# Interface changes in a minibinder against a Bacteroidales beta-ketoacyl synthase domain

The starting design was an 80-residue minibinder modelled against a beta-ketoacyl synthase N-terminal domain-containing protein from Bacteroidales. Its first strand paired with a target strand, and the face of its sheet covered a largely hydrophobic patch.

Target sequence: MKIVRQVEITPTHVIVNGQRLDVEGTGSEMLKNVYRTRIGFYPKFFKMDTLCRLGFVASELLLQDENPNRVFDEKGRVPEGEGREDRAIIVFSRLGSLCNDKDYEHTIERADNYFPSPAVFVYTLPNIVTGELAIRNRYFGEASCYVLAEENEALMMSVAEETLLDPMTTSMLCGWLDCEDKEHFNAKLYLMER

Starting design: SAVLIVNRTYLRLSEPKKKIYEEAEEASEEYLASGEYEEEDGIISKKVKVEVNGKTYNVLAIRKYDEEEGEYQFVAVIKL

Predicted complex (target, then binder):
Amino acid sequence: MKIVRQVEITPTHVIVNGQRLDVEGTGSEMLKNVYRTRIGFYPKFFKMDTLCRLGFVASELLLQDENPNRVFDEKGRVPEGEGREDRAIIVFSRLGSLCNDKDYEHTIERADNYFPSPAVFVYTLPNIVTGELAIRNRYFGEASCYVLAEENEALMMSVAEETLLDPMTTSMLCGWLDCEDKEHFNAKLYLMER
Amino acid sequence: SAVLIVNRTYLRLSEPKKKIYEEAEEASEEYLASGEYEEEDGIISKKVKVEVNGKTYNVLAIRKYDEEEGEYQFVAVIKL
């Protein structure tokens, strides 16, 4: 497994492959400024919550060099036929990124058959992020999310290695997305290849 | 100590996740087809135990009606 590119985003800085970008503002305003000045062409962006904006901005900065002259359709998706089936999207999120829900916390802490109301998983899930990335880029490979009590790089790397053992998966977007609110977030996203 | 959530538009899954997801999806389809399910706020769910390679997984299989597509979307919540 080889890390080809990486992006780190906090409320005060953006780093792409170890190089700090010159960005305006902080927190949620910084994410909007980066979108406007370096990304663009996603009409849904301003309707997304901060977690989705964070994941979207991180992925776009991660992918810019792969296809620097991409065009997008009216919904902000790459053209049909320019998608791929061999790239997975796997995100890892801290439980608190899901609005500090006690039922979610109990789910992770209990090994038994406890599950809260299904609405907890449907409406506040980081898997919305994986869906937005898949739609924007037309990635039809694996997409899933892991919810953890805290960031765990060793687990993330282990999952990434296992994912790339699938002969149909040659690369992946993989990373940590943590967002408590508009001023407290952290993203570490990687483009990984077999 | 981790929860894996699988909700995909168009996916392949690596094993054992693929087997777990497929069995949970099948159980959910049978539950929906039985007509004996309960729906709350457009959501139908069922707890499912799935065994793969001698290990048992606790899964919450979720169907949510998507008004835009006019169909139920499937989500699997897998305790690891």

Binder V3 and I5 made backbone hydrogen bonds with target V147 and C145, while binder strands 3 to 5 lay against target F115, P118, F121 and V122. At the polar edge, binder R12 and K17 formed salt bridges with target D166 and E142. All structures and binding outcomes here were computed, and none was measured.

Each mutant was compared with the incumbent, the best design up to that point. Residues belong to the binder unless marked as the target's.

## 1. Y10Q+L13R

Y10Q+L13R ranked worse than the starting design. Loop residues Y10 and L13 had rested against target F140 and E142. Making both more polar may have cost useful packing, but the mutant could not be placed reliably.

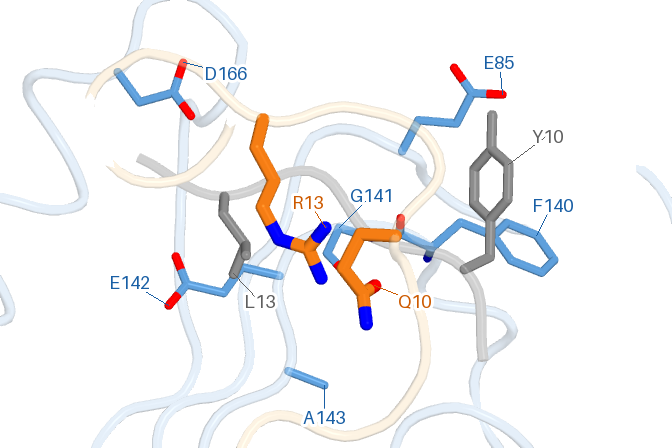
Y10Q+L13R near target F140 and E142, with old side chains gray, new ones orange and target residues blue. Dashes in these pictures mark polar contacts in a single prediction; the text counts only contacts that most of the models share.

## 2. R12H+I43Y

Computed binding went down with R12H+I43Y, and no dependable pose emerged. Histidine, shorter and mostly uncharged, would hardly reproduce the R12 salt bridge to target D166. Tyrosine may also have crowded target P118, A119 and Y123, where I43 had sat.

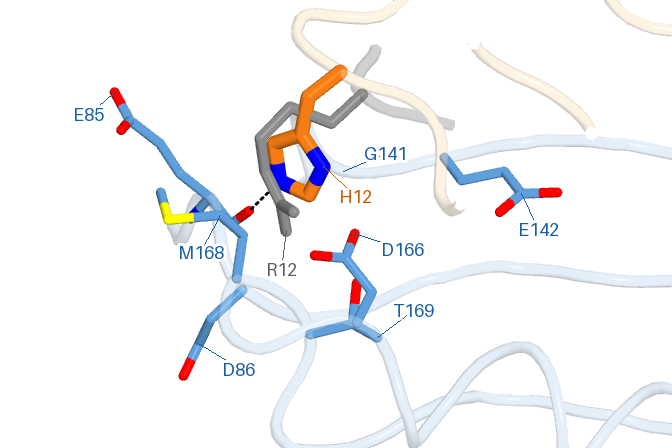
R12H beside target E85, D166 and M168.

## 3. Y10N+L13Q

Y10N+L13Q was predicted to impair binding. Its placement was uncertain, but polar amides plausibly gave up the nonpolar contact that Y10 and L13 had made with target F140 and E142.

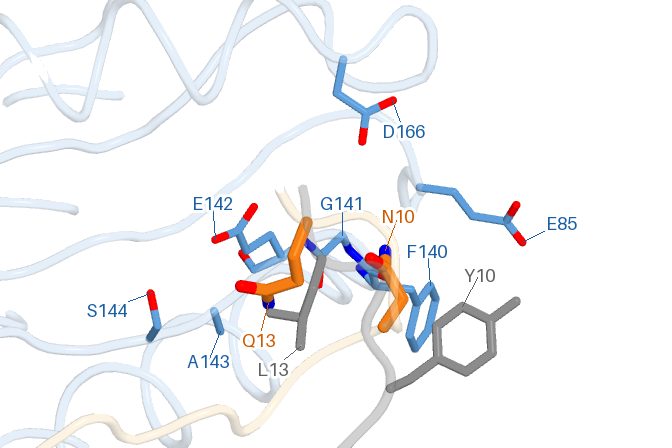
Y10N+L13Q laid onto the earlier pose, near target F140 and E142.

## 4. Y10D+V77I

Y10D+V77I was predicted to be neutral, and the starting design stayed. D10 let go of target F140, while I77 kept valine's contacts with target F115 and F121. Tolerance of aspartate suggests that replacing L13 mattered more in the earlier loop mutants, although L13 was never changed alone.

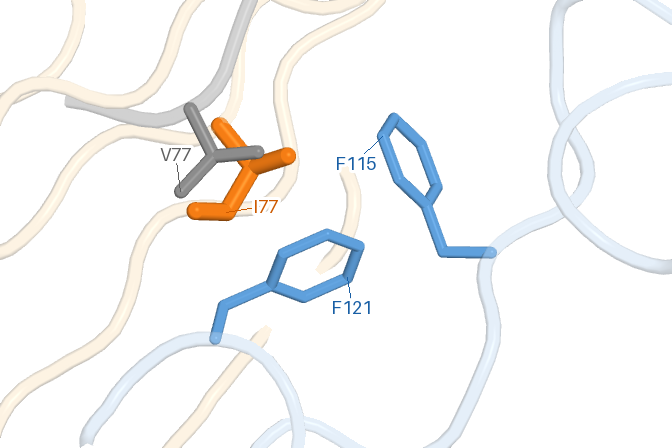
V77I beside target F115 and F121.

## 5. I43E+K47L

I43E+K47L was expected to be a weaker binder and had no reliable pose. Glutamate would bring a charge to the nonpolar surface at target P118 and A119, and leucine cannot make the K47 side-chain hydrogen bond to the backbone of target N113.

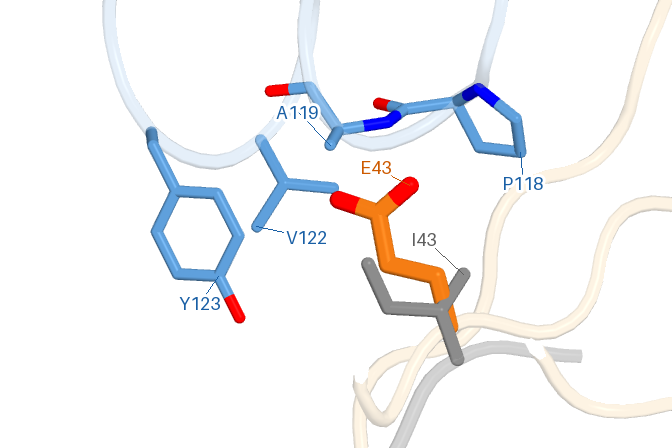
I43E laid onto the earlier pose, near target P118, A119 and Y123.

## 6. L4F+R12N

L4F+R12N ranked worse, with its position unresolved. Phenylalanine added bulk where L4 had met target Y146. Asparagine lacks the charge and reach with which R12 had engaged target D166, E85 and M168. Either change could have been responsible.

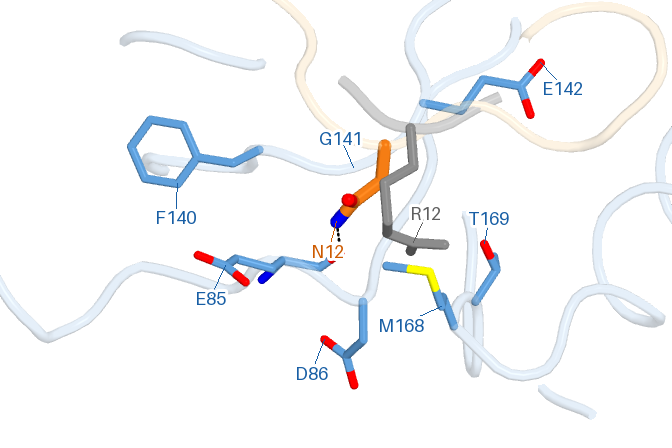
R12N near target E85, M168 and T169.

## 7. N58D+V77I

Computed binding held steady with N58D+V77I, which was not kept. Position 58 lost contact with target N113 and F115, as did K47, and position 77 left target F115 and F121. New contacts, from I78 to target F121 and S14 to target D166, may have compensated.

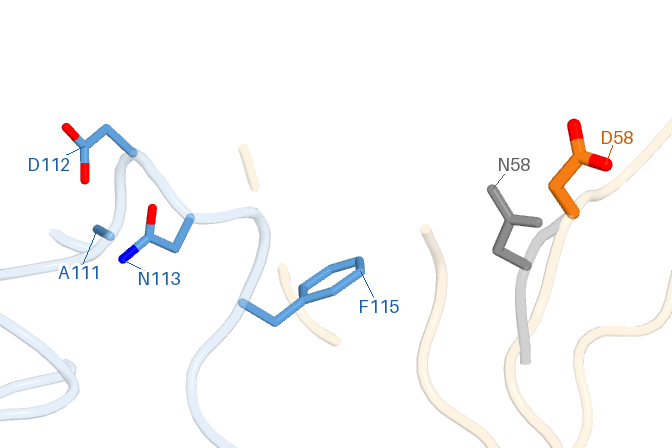
N58D near target N113 and F115.

## 8. R12G+V59F

R12G+V59F ranked level with the incumbent and did not replace it. Glycine gave up the arginine's salt bridge but formed a backbone hydrogen bond with target F140, while F59 made no lasting contact. The binder shifted, and new hydrogen bonds from S14 to target D166 and E40 to target S117 perhaps offset the loss.

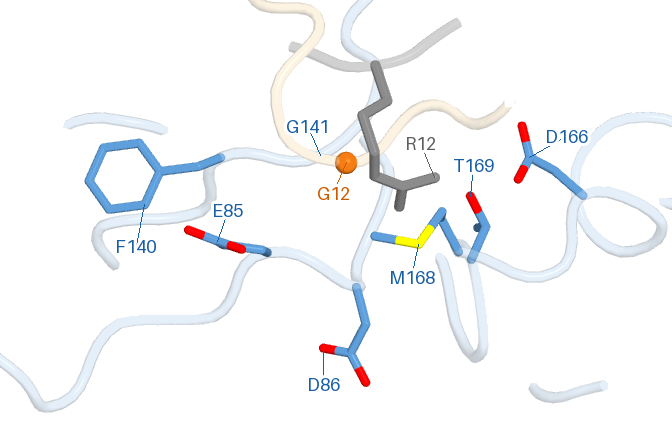
R12G near target F140, D166 and M168.

## 9. R8E+K47M

R8E+K47M was predicted to be deleterious, and its pose was uncertain. R8 had made no steady contact, whereas K47 had engaged target N113 and F115. Those interactions had vanished without penalty in mutant 7, so contacts alone did not explain the result.

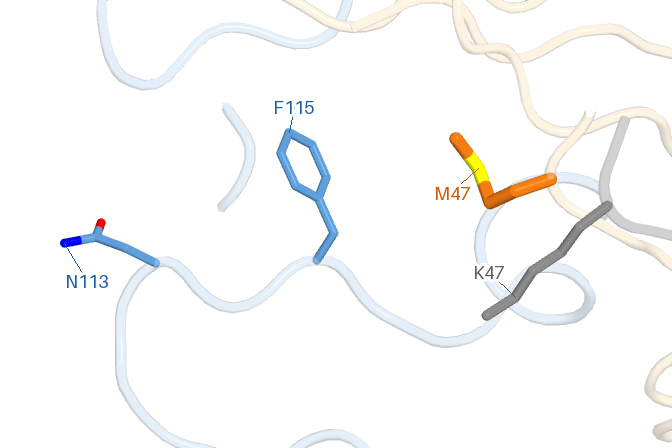
K47M beside target N113 and F115.

## 10. V3I+V77L

Computed binding went up with V3I+V77L, which became the incumbent. I3 kept the backbone bond to target V147 and the contact with target I108, and now also reached target P116 and F121. L77 stayed against target F115 and F121, and I5 gained packing against target F121 and V147. Slightly larger aliphatic side chains probably filled this hydrophobic patch better, though neither change was isolated.

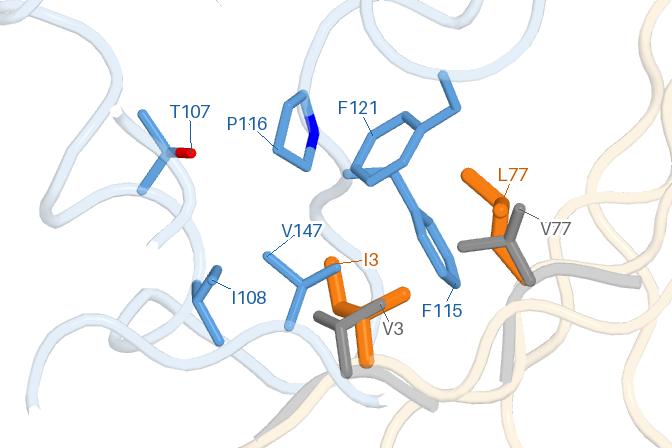
V3I+V77L among target I108, F115, P116 and F121.

## 11. N7S+L60M

N7S+L60M left predicted binding about the same and was not carried forward. N7 had only grazed target L125, and S7 made no steady contact. Methionine, also nonpolar, took leucine's place against target F115.

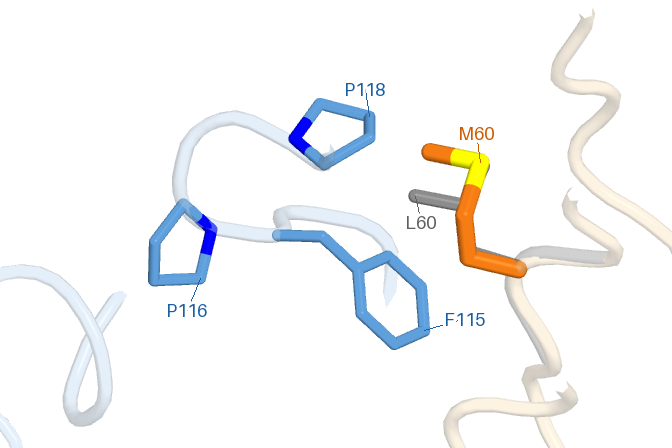
L60M near target F115, P116 and P118.

## 12. R12K+L77I

R12K+L77I ranked far worse. Lysine formed a salt bridge with target E85 but lost arginine's bridge to target D166 and its hydrogen bonds to target M168 and T169. I77 no longer held target F115 and F121, and I3 lost target P116. Since R12 had been dispensable in mutant 8, poorer hydrophobic packing plausibly contributed.

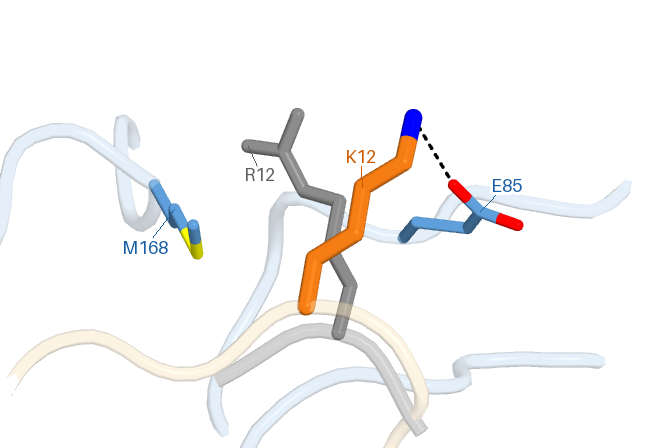
R12K near target E85 and M168, with the old binder laid onto the new pose.

## 13. K17Y+K79I

Computed binding fell sharply with K17Y+K79I, and no trustworthy pose remained. K17 had paired with target E142, and K79 had hydrogen-bonded to the backbone of target I108, A111 and Y114. Carboxylates and backbone carbonyls both suit lysine's positive tip, so either loss may have been costly.

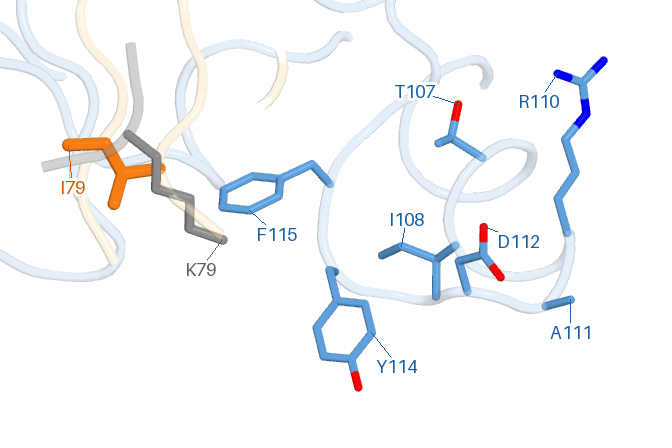
K79I near target I108, A111 and Y114.

## 14. A2I+V59W

A2I+V59W was predicted to impair binding. I2 settled against target L148, which alanine had only brushed, while W59 found no steady partner. The binder shifted, separating I3 from target I108 and P116, and I5 from target V147. These losses apparently outweighed new N7 hydrogen bonds to target T130 and A143.

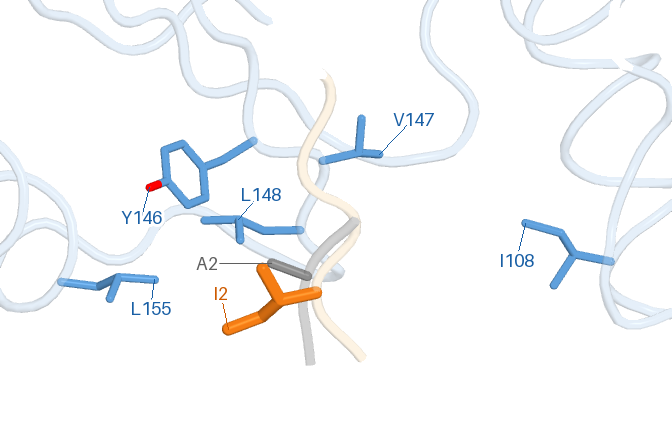
A2I near target V147, L148 and L155.

## 15. K64V+L80V

K64V+L80V was predicted to be beneficial and became the incumbent, retaining V3I+V77L. V64 kept the contact with target V122, and V80 that with target Y146. K47 regained target F115, while K79 lost target I108 and D112. Valine may suit the nonpolar target V122 better than lysine, but the contacts gave no clear explanation.

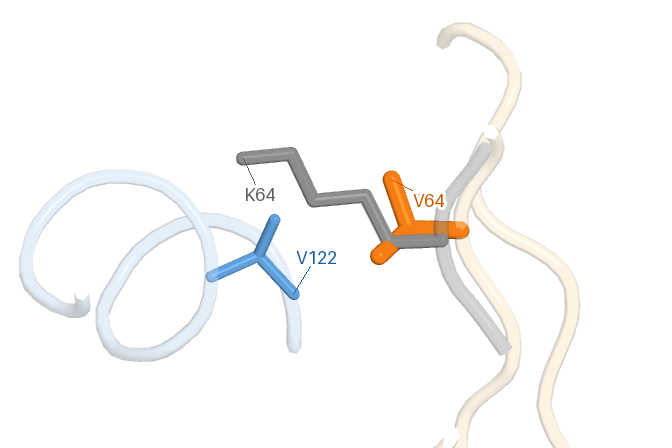
K64V beside target V122.

## 16. L4A+N7F

L4A+N7F was expected to be a much weaker binder. A4 still touched target Y146, though with less surface to offer than leucine. F7 put an aromatic ring against the polar target N127, where asparagine had merely skimmed nearby target L125. Either change may have disturbed the first strand, as I3 also lost target P116.

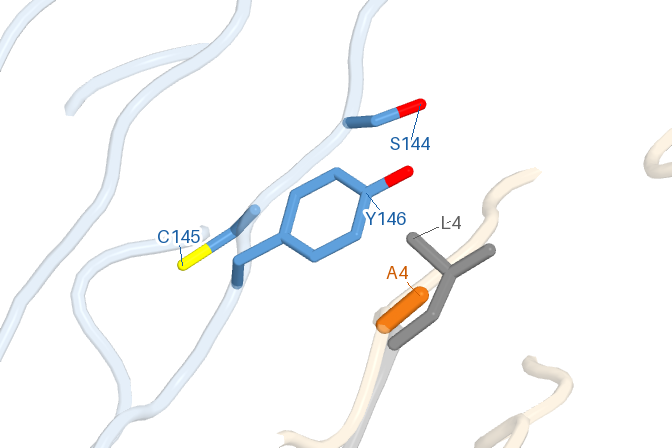
L4A near target S144, C145 and Y146.

## 17. A2L+V75K

With A2L+V75K, computed binding went down. Leucine lost alanine's packing against target L148. K75 barely reached target N127 and placed a charge where valine had bordered target L125. Looser packing elsewhere may explain the decline, since I3, I62 and V80 lost target P116, P118 and Y146, respectively.

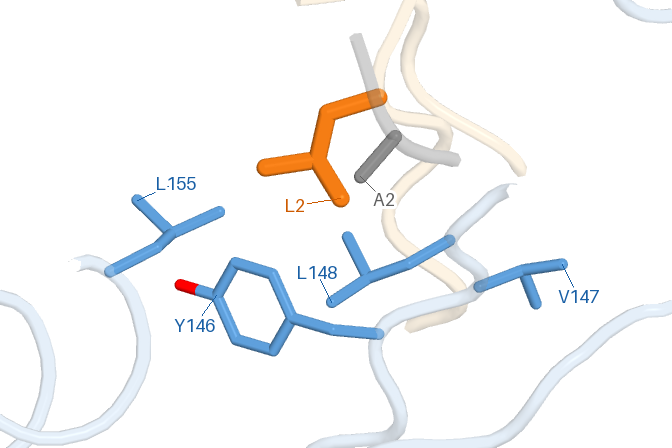
A2L near target Y146, V147 and L148.

## 18. V6L+L11G

V6L+L11G ranked better and was carried forward. L6 only brushed target S144, where valine had made no steady contact, and G11 traded leucine's packing against target A143 for a light touch. The benefit was probably indirect: I5 gained packing against target C145 and Y10 against target G131, perhaps because glycine let the loop settle.

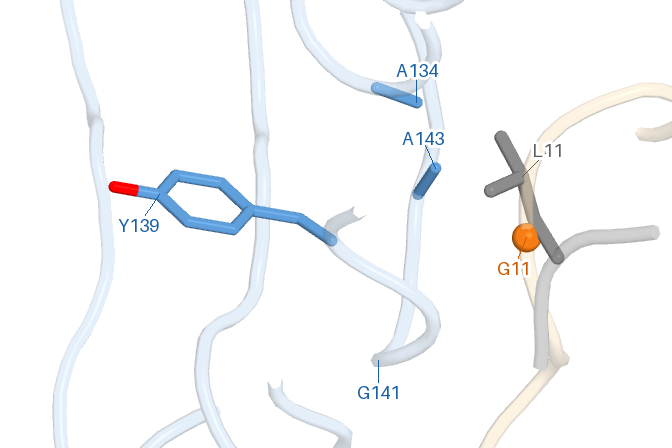
L11G near target A134, G141 and A143.

## The final design

The best design combined V3I+V6L+L11G+K64V+V77L+L80V. It ranked far better than the start, and its interface was predicted with confidence.

Final sequence: SAILILNRTYGRLSEPKKKIYEEAEEASEEYLASGEYEEEDGIISKKVKVEVNGKTYNVLAIRVYDEEEGEYQFVALIKV

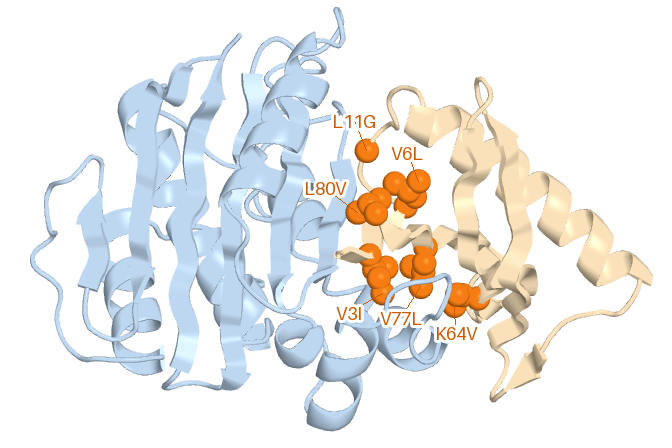
The final complex, with the target pale blue, the binder pale orange and side chains that differ from the start as orange spheres.

## What the target wants from a binder

The predictions favored a first strand paired with target C145 and V147, and medium-sized aliphatic side chains over the neighboring hydrophobic patch. I3, I5 and L77 converged on target F121, L60 and L77 covered target F115, I43 and V64 met target V122, and L4 and V80 lay against target Y146.

Around this core, they favored keeping long, positive side chains: R12 at target D166, K17 at target E142, and K79 at the backbone of target R110 and Y114. Replacing R12 was tolerated only in a glycine mutant with a shifted pose.

The predictions disfavored mutants with bulk at position 2, alanine or phenylalanine at 4, polar residues at 13, tyrosine or glutamate at 43, or hydrophobic replacements for K17, K47 and K79. Because changes always came in pairs, each of these preferences remains an inference.